# Nanobody variants against a Pseudomonas carrier domain-containing protein

The target is a carrier domain-containing protein from Pseudomonas, possibly a single domain of it.

Target sequence: MLEDTLKADITADYTAWIEEALENPVAQDENFLDVGGNSMIALELNKRLRKKYDIEVSIEKLFNKSIADAINHSLNQ

Starting nanobody, numbered sequentially along the chain: QVQLVETGGGLVQPGGSLRLSCTASGFTSRGGIRTWYRQAPGKQRELVAVISSNGEYTNYTDSVRGRFTISRDNTKNMVYLQMNSLKPEDTAVYYCNVIGSESWGQGTQVTVSS

Predicted structure:
Amino acid sequence: MLEDTLKADITADYTAWIEEALENPVAQDENFLDVGGNSMIALELNKRLRKKYDIEVSIEKLFNKSIADAINHSLNQ
Amino acid sequence: QVQLVETGGGLVQPGGSLRLSCTASGFTSRGGIRTWYRQAPGKQRELVAVISSNGEYTNYTDSVRGRFTISRDNTKNMVYLQMNSLKPEDTAVYYCNVIGSESWGQGTQVTVSS
């Protein structure tokens, strides 16, 4: 349904932005640090998320959970 | 306390148009995706359309895509739903909200009938 589509759209953009920054493919079930992410990239991703979607991802969740779980957390308030 | 008030509903014939408005009462949150939902008798409330605060992201449920348009005017703190080519299955109470909120207004009734 549209709720699922909204989450999918956010997740697709977010993973594409990570892939752009790291120049490598990334899956949403991977952890951001494991794929080579760092705090500088995380802050830039949050600037993009705020601009396009009015959300941000907890950096703590991003570092400790899968990318998908971190995004899901941000959508549940 | 923020309350969102829906207006603009009414009775229209199939093929007609209506424009719904969402007015903030009190002070509003700055963040969050704004939404329109609808609830037909005997059905669950369904998300119909979403818009981000800067308007750059919009999306719709498949049954209304191409017929409904969500928009916003941030200078007036308004969110709108333009409904064209209305069908009897669009008959419902329409609610605006912010994604993730569990507080609901009274809604505005839309009835599409010949």
């Amino acid at each position: 349904m549209l709720e699922d589509t909204l989450k999918a759209d956010i997740t697709a953009d977010y993973t594409a932005w990570i892939e752009e920054a790291l120049e490598n493919p990334v899956a949403q079930d991977e952890n951001f640090l494991d794929v080579g992410g760092n705090s500088m990239i995380a802050l830039e991703l949050n600037k993009r998320l705020r601009k396009k979607y009015d959300i941000e991802v907890s950096i703590e969740k991003l570092f400790n959970k899968s990318i998908a779980d971190a995004i899901n957390h941000s959508l549940n308030q | 306390q923020v309350q969102l008030v829906e207006t603009g509903g009414g009775l229209v014939q199939p093929g007609g148009s209506l424009r719904l408005s969402c007015t903030a009462s009190g002070f509003t949150s700055r963040g969050g995706i704004r939404t329109w939902y609808r609830q037909a008798p005997g059905k669950q409330r369904e998300l119909v359309a979403v818009i981000s605060s800067n308007g750059e992201y919009t999306n719709y449920t498949d049954s209304v895509r191409g017929r409904f348009t969500i928009s916003r005017d941030n200078t007036k703190n308004m969110v709108y739903l333009q409904m064209n080519s209305l069908k009897p299955e669009d008959t419902a109470v329409y609610y605006c909200n912010v994604i993730g909120s569990e507080s609901w207004g009274q809604g505005t009734q839309v009835t599409v009938s010949s």

Every structure and outcome here is a computed prediction, with no measured affinity behind it.

## 1. Gly32Ser

I'd call Gly32Ser a predicted loser against the starting design, the first incumbent. In CDR1, Gly32 only grazes target Asp54, and with serine the model finds no reliable placement for the binder. So faint a contact does not explain the loss.

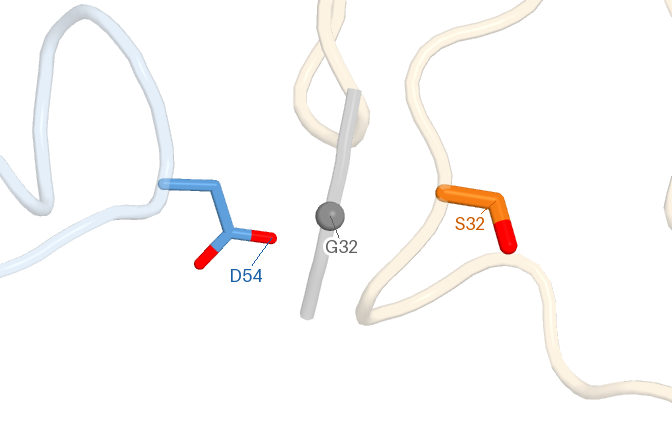
Gly32Ser near target Asp54, with the old residue in gray, the new in orange and the target in blue. These views use one predicted model apiece and draw its polar contacts as dashes; the discussion ignores those that don't recur across predictions.

## 2. Gly100Val

As long as Gly100Val is included, the binder is expected to underperform the incumbent. CDR3's Gly100 brushes target Gln77, while the valine variant has no dependable docking geometry. Branching close to the backbone may be awkward here, though the contacts cannot confirm that.

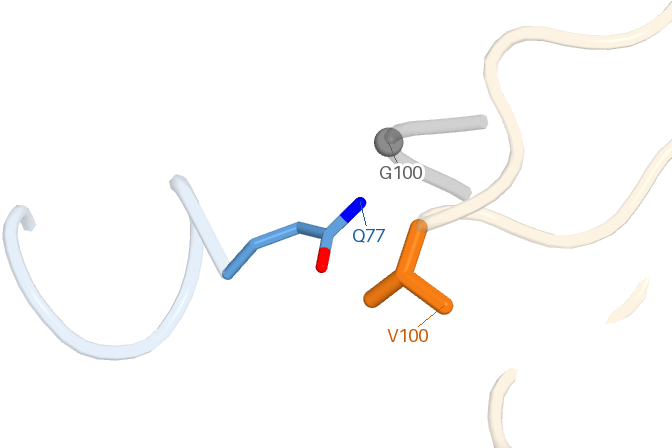
Gly100Val near target Gln77, overlaid on the incumbent's pose.

## 3. Asn54Thr

The Asn54Thr form of the binder is predicted to grip the target more tightly. This CDR2 position keeps its hydrogen bond to the backbone of target Lys51, and threonine also rests against that residue. Nearby, binder Glu56 gains a salt bridge to Lys51 and contact with target Lys52.

Threonine offers both a hydroxyl and a methyl group, which plausibly suits a polar backbone beside lysine's hydrocarbon stem. The mutation is carried forward.

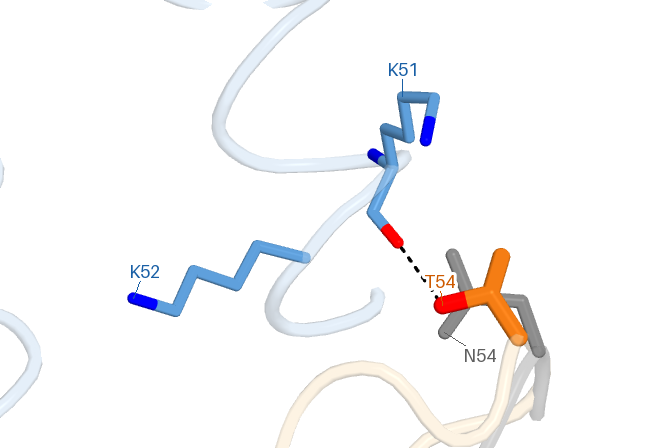
Asn54Thr with target Lys51 and Lys52.

## 4. Gly32Ala, Ser53Asp, Thr54Phe, Tyr57Leu

Following Gly32Ala, Ser53Asp, Thr54Phe and Tyr57Leu, the binder is predicted to bind far less tightly. No trustworthy pose emerges.

In the incumbent, CDR2's Ser53 hydrogen-bonds to target Asp54, and Thr54 to the target Lys51 backbone. Binder Tyr57 lies against target Leu6, Asp9, Lys52 and Tyr53 and hydrogen-bonds to Asp9. The mutations remove all three hydroxyls and put an acid near target Asp54. Any of this could hurt, as could the change in CDR1.

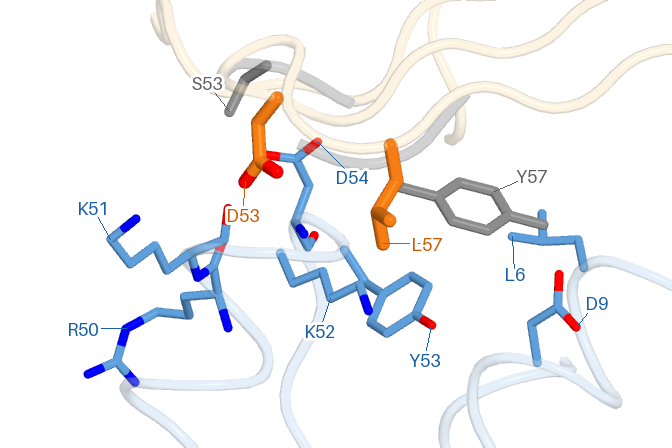
Tyr57Leu and Ser53Asp overlaid on the incumbent's pose, with target Leu6, Asp9 and Arg50 through Asp54.

## 5. Gly31Lys, Ile33Met

Next to the incumbent, the Gly31Lys and Ile33Met variant binds far better in the prediction. Within CDR1, Gly31 skims target Asp54, whereas Lys31 makes no lasting contact. Met33 covers target Leu6 and Tyr53, just as isoleucine does.

Flexible methionine may fit that hydrophobic patch better, and lysine may complement the acidic target from a distance. The contacts do not account for so large a gain or show which mutation supplies it. Both are kept.

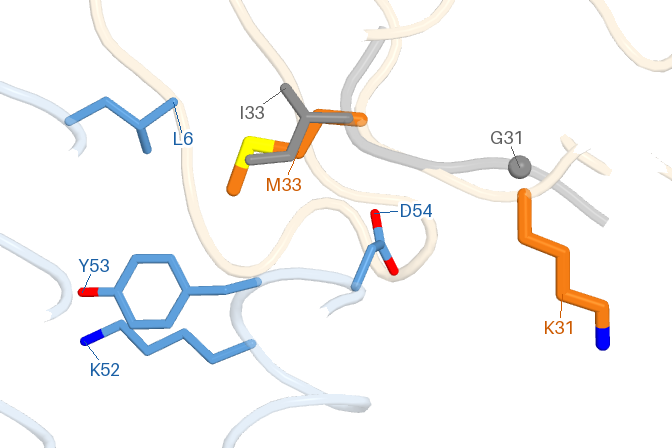
Ile33Met and Gly31Lys with target Leu6, Lys52, Tyr53 and Asp54.

## 6. Tyr57Arg

I'd call Tyr57Arg a heavy loser for predicted binding. The model can no longer settle on a complex. Arginine could in principle pair with target Asp9, but it gives up the ring lying against target Leu6, Lys52 and Tyr53. Charge pairing appears to be no substitute for tyrosine's particular shape and hydrogen bond.

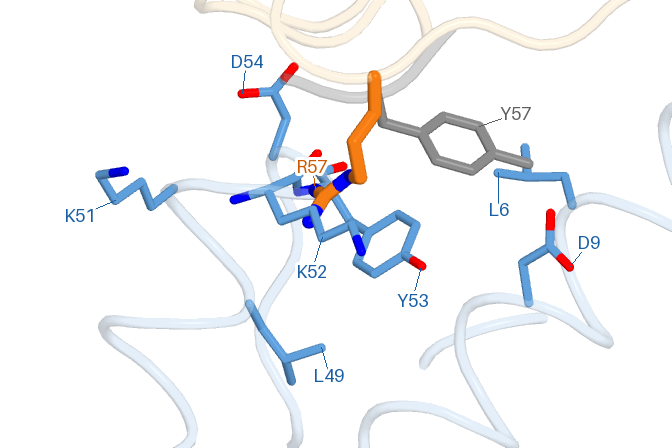
Tyr57Arg overlaid on the incumbent's pose, with target Leu6, Asp9, Lys52 and Tyr53.

## 7. Ser52Asp, Thr54Val, Glu56Leu, Tyr57Asn

With Ser52Asp, Thr54Val, Glu56Leu and Tyr57Asn included, the binder is expected to fall far behind the incumbent. Its placement becomes uncertain.

Binder Ser52 and Thr54 normally hydrogen-bond to the backbone of target Lys52 and Lys51, at the end of a helix. Aspartate and valine lack their donor hydroxyls, leucine cannot make Glu56's salt bridge, and asparagine covers much less surface than Tyr57. The loss cannot be divided among these CDR2 changes.

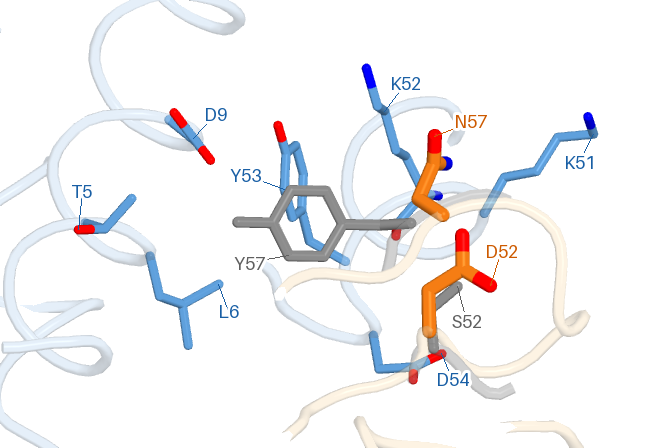
Tyr57Asn and Ser52Asp overlaid on the incumbent's pose, with target Leu6, Asp9 and Lys51 through Asp54.

## 8. Asn59Tyr

The Asn59Tyr form is predicted to hold the target far less tightly. In the incumbent, this CDR2 asparagine touches target Leu2 and hydrogen-bonds to Asp9 on the target's first helix. Tyrosine leaves no credible bound arrangement, perhaps because its ring is too large to sit so close to the helix.

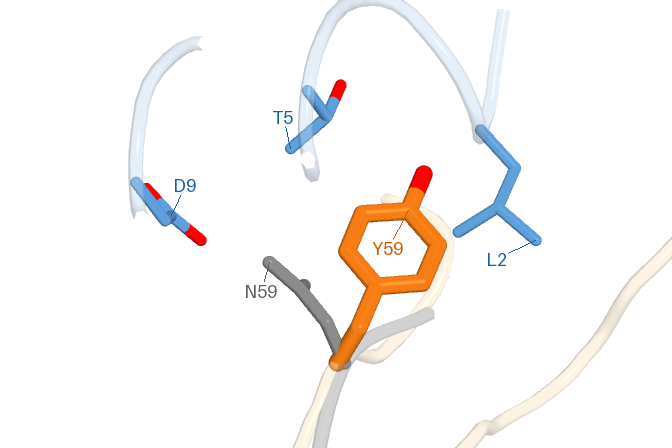
Asn59Tyr with target Leu2, Thr5 and Asp9.

## 9. Gly55Glu, Thr58Ile, Ile99Tyr, Gly100Arg

Following Gly55Glu, Thr58Ile, Ile99Tyr and Gly100Arg, the binder is predicted to bind more tightly. CDR2 positions 55 and 58 have no persistent target contact before or after.

In CDR3, Ile99 only grazes target Leu6, but Tyr99 lies against both Leu6 and Glu3 and hydrogen-bonds to Glu3. Arg100 reaches the backbone of target Ser74 with a hydrogen bond, where glycine has no stable contact. Binder Met33 also gains contact with target Asp54, and Glu56 with target Lys51.

Longer side chains seem to widen the interface, but no single mutation can take the credit. All four are carried forward.

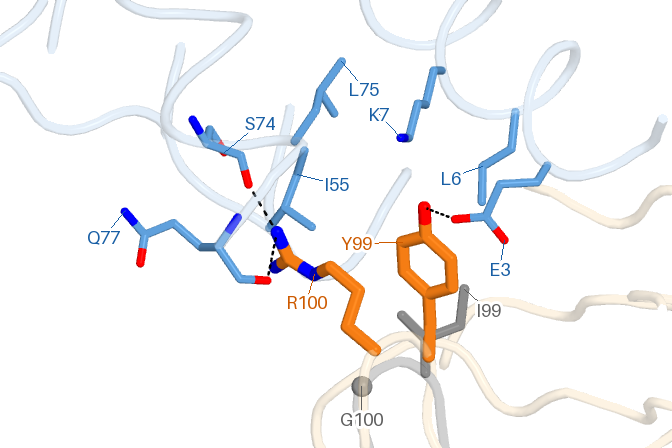
Ile99Tyr and Gly100Arg with target Glu3, Leu6, Ser74 and their neighbors.

## 10. Glu56Ser, Tyr57Asp, Tyr99Leu, Arg100Lys

Next to the incumbent, the Glu56Ser, Tyr57Asp, Tyr99Leu and Arg100Lys variant is modelled to bind far worse. It also docks differently.

Binder Ser56 loses the lysine contacts, and Asp57 leaves tyrosine's site to hydrogen-bond with target Ser39. Binder Leu99 meets target Leu33 and Phe63, while Lys100 forms a salt bridge with target Asp34 and a backbone hydrogen bond to target Asn64. These new contacts probably reflect the loss of the original site, and they do not compensate for it.

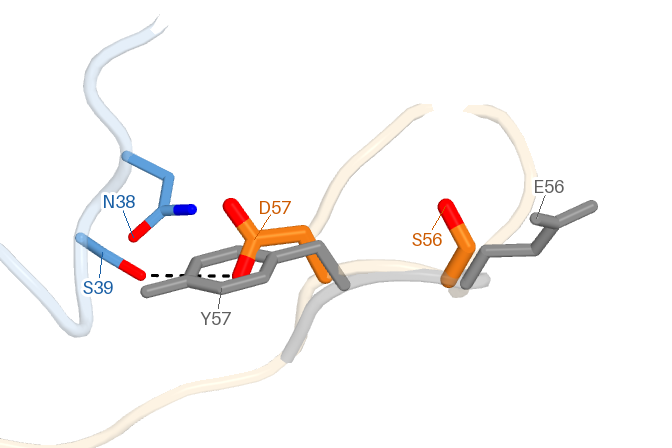
Tyr57Asp and Glu56Ser with target Asn38 and Ser39, the earlier binder overlaid on the new pose.

## 11. Tyr57Arg, Arg100Tyr

I'd call Tyr57Arg with Arg100Tyr a major loser for predicted binding. No convincing complex forms, so neither Tyr57's contacts nor Arg100's bond to target Ser74 can be traced. Tyr57Arg is already very costly alone in variant 6, so this says little about tyrosine at binder position 100.

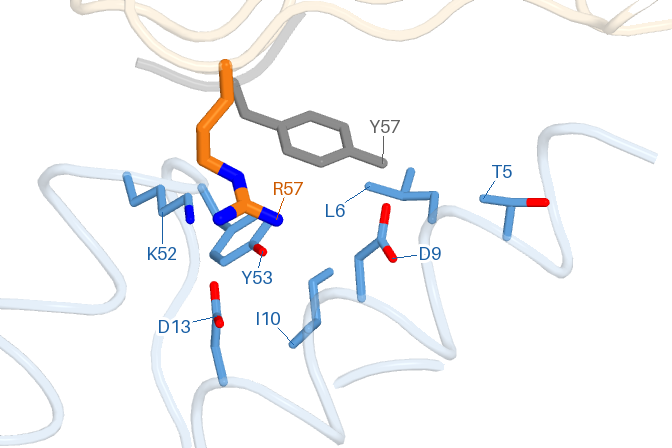
Tyr57Arg overlaid on the incumbent's pose, with target Leu6, Asp9, Lys52 and Tyr53.

## 12. Tyr99Gln

With Tyr99Gln included, the binder is expected to track the incumbent closely. Glutamine gives up the hydrogen bond to target Glu3 and the packing against Glu3 and Leu6, and only brushes target Tyr53, Asp54 and Ile55. Binder Met33 also loses its packing against Asp54.

The ring's contacts therefore look dispensable in this setting. Tyr99 stays in the incumbent.

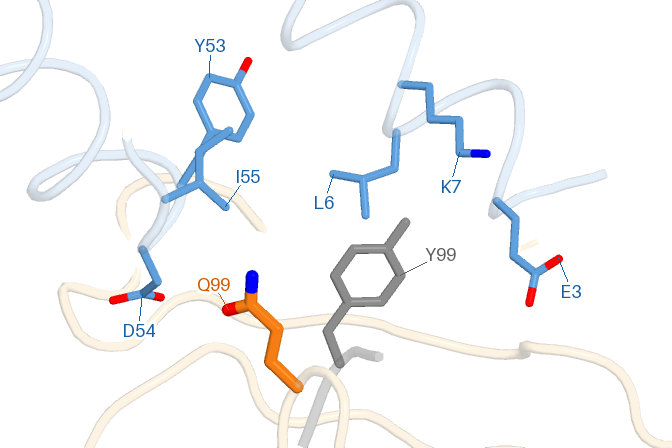
Tyr99Gln with target Glu3, Leu6, Tyr53, Asp54 and Ile55.

## 13. Arg100Glu

The Arg100Glu form grips the target about as tightly in the model. The hydrogen bond to the target Ser74 backbone gives way to glancing contacts from Ser74 through Gln77, at the target's C-terminus. Tolerance of a charge reversal suggests that neither the bond nor the positive charge matters much. Arg100 is retained.

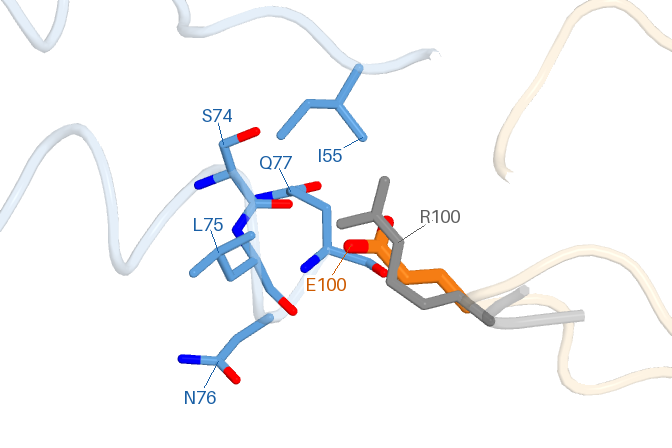
Arg100Glu with target Ile55 and Ser74 through Gln77.

## 14. Gly32Thr, Met33Leu, Tyr99Phe, Arg100Gly

Following Gly32Thr, Met33Leu, Tyr99Phe and Arg100Gly, the binder is predicted to bind about as tightly as the incumbent, which stays unchanged.

Binder Thr32 skims target Asp54 as glycine does, so this position can accept a side chain here. Binder Leu33 still covers target Leu6 and Tyr53 but lacks methionine's packing and backbone hydrogen bond with Asp54. Phe99 keeps the ring against target Glu3 and Leu6 without the hydrogen bond, and Gly100 just reaches target Gln77. Binder Val50 gains contact with target Leu2.

Preserved hydrophobic packing may be enough, although gains and losses could be cancelling.

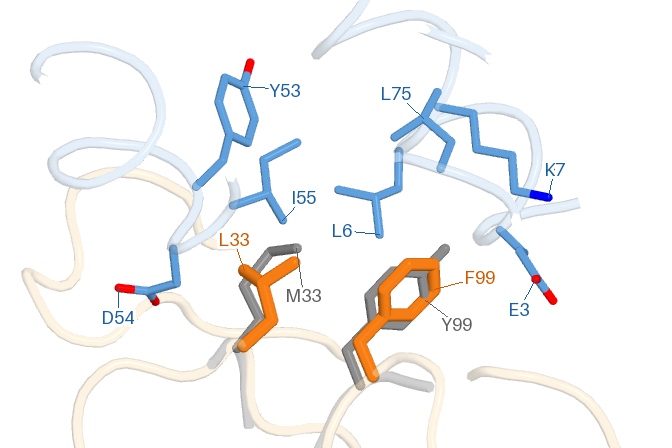
Met33Leu and Tyr99Phe with target Glu3, Leu6, Tyr53 and Asp54.

## 15. Tyr57Trp

Next to the incumbent, the Tyr57Trp variant has far worse predicted binding. Tryptophan keeps all of tyrosine's partners, including the hydrogen bond to target Asp9, and adds target Thr5. Binder Val50 picks up target Leu2, and Arg100 shifts its backbone partner from target Ser74 to Leu75.

These contacts do not explain the drop. The larger ring may strain a site that fits tyrosine closely.

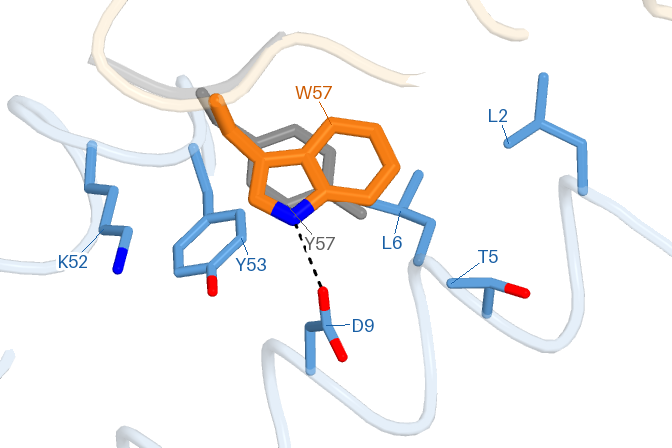
Tyr57Trp with target Leu2, Thr5, Leu6, Asp9, Lys52 and Tyr53.

## 16. Ser52Arg, Ser53Ala, Tyr57Phe, Arg100Lys

I'd call the combination of Ser52Arg, Ser53Ala, Tyr57Phe and Arg100Lys a severe loser for predicted binding. The model cannot place it with confidence.

CDR2 loses the hydroxyls suited to bonding with the target's Lys52 backbone, Asp54 and Asp9, and gains a bulky arginine. Since position 100 tolerates glutamate, CDR2 is the likelier source of trouble, but Tyr57Phe cannot be judged separately.

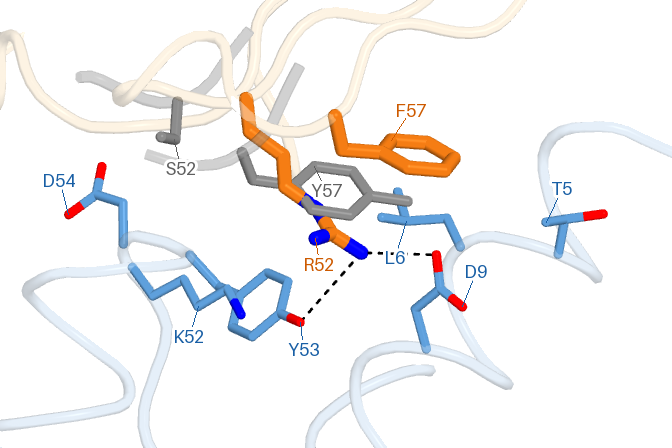
Ser52Arg and Tyr57Phe overlaid on the incumbent's pose, with target Leu6, Asp9, Lys52, Tyr53 and Asp54.

## 17. Ser53Tyr, Tyr57Glu

As long as Ser53Tyr and Tyr57Glu are included, the binder is expected to trail the incumbent badly. Binder position 53 keeps its backbone hydrogen bond to target Asp54 but loses the side-chain bond. Glu57 still touches target Leu6 and Tyr53, but sets a negative charge beside target Asp9 where tyrosine supplies a hydrogen bond. Binder Tyr99 also loses its bond to target Glu3.

Repulsion from Asp9 is a plausible contributor, though the mutations are not separated.

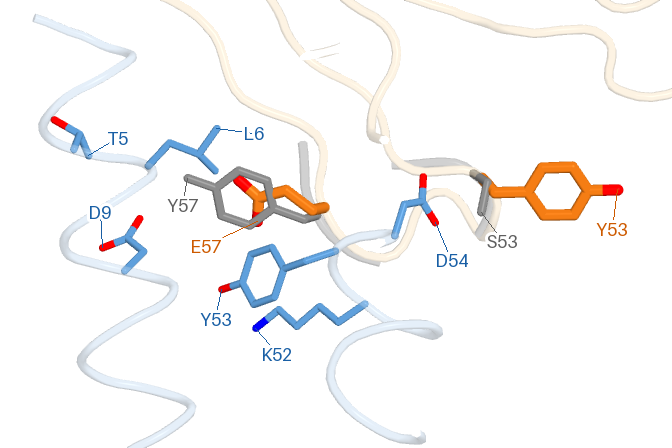
Tyr57Glu and Ser53Tyr with target Leu6, Asp9, Lys52, Tyr53 and Asp54.

## 18. Ser52Tyr

The Ser52Tyr form is predicted to grip the target far less tightly. Serine hydrogen-bonds to the backbone of target Lys52, while the tyrosine variant has no well-defined binding position. Tyrosine also carries a hydroxyl, but probably holds it too far out and crowds this close approach.

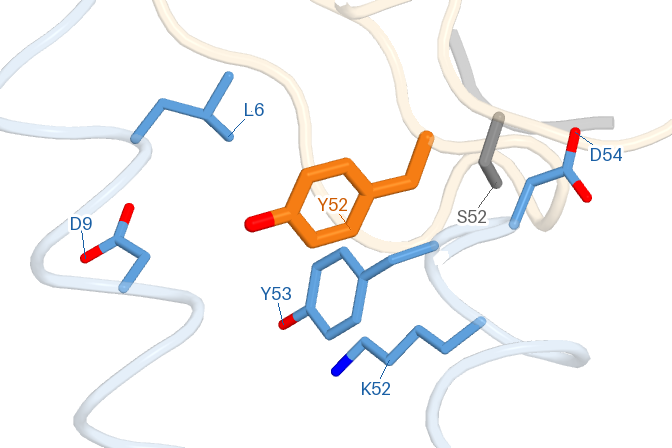
Ser52Tyr with target Leu6, Asp9, Lys52, Tyr53 and Asp54.

## What the predictions favor

The best design is variant 9, which carries Gly31Lys, Ile33Met, Asn54Thr, Gly55Glu, Thr58Ile, Ile99Tyr and Gly100Arg. It is predicted to bind far better than the start, with a confidently modelled interface.

Final sequence: QVQLVETGGGLVQPGGSLRLSCTASGFTSRKGMRTWYRQAPGKQRELVAVISSTEEYINYTDSVRGRFTISRDNTKNMVYLQMNSLKPEDTAVYYCNVYRSESWGQGTQVTVSS

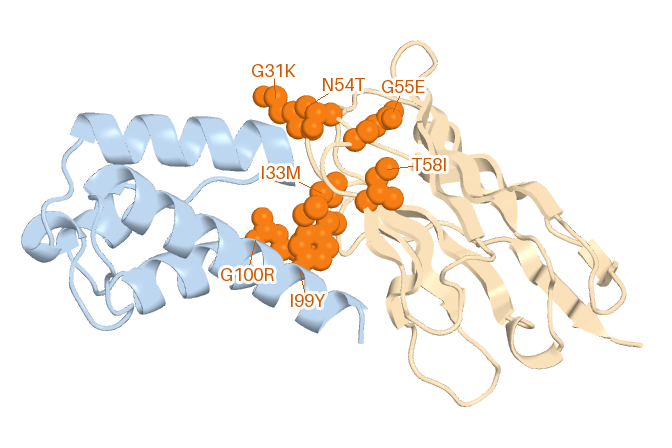
The final complex, with the target in pale blue, the binder in pale orange and side chains that differ from the start as orange spheres.

The predictions favor a binder whose CDR2 fits closely against the target's first helix and its Lys51 to Asp54 stretch. Tyr57 is the clearest preference, spanning target Leu6, Lys52 and Tyr53 while hydrogen-bonding to Asp9. Every variant that replaces it fares far worse, including arginine and tryptophan alone.

Small hydroxyl side chains suit binder positions 52, 53 and 54, which bond to the target's Lys52 backbone, Asp54 and Lys51 backbone, respectively. An acid at binder position 56 complements target Lys51. The preferences at 53 and 56 rest only on contacts and combined mutations.

Binder position 33 appears to want a hydrophobic side chain over target Leu6 and Tyr53, with methionine alongside Lys31 giving the largest predicted gain. Framework Leu47 covers target Leu2 and Glu3, and compact Asn59 also meets Leu2. CDR3 is more forgiving, accepting glutamine at 99 or glutamate at 100.

The predictions argue against bulky rings at binder positions 52 and 59, acids facing target Asp9 or Asp54, and stripping CDR2 of its hydroxyls. Ser32 and Val100 also fare worse in the starting design, for reasons the contacts leave open.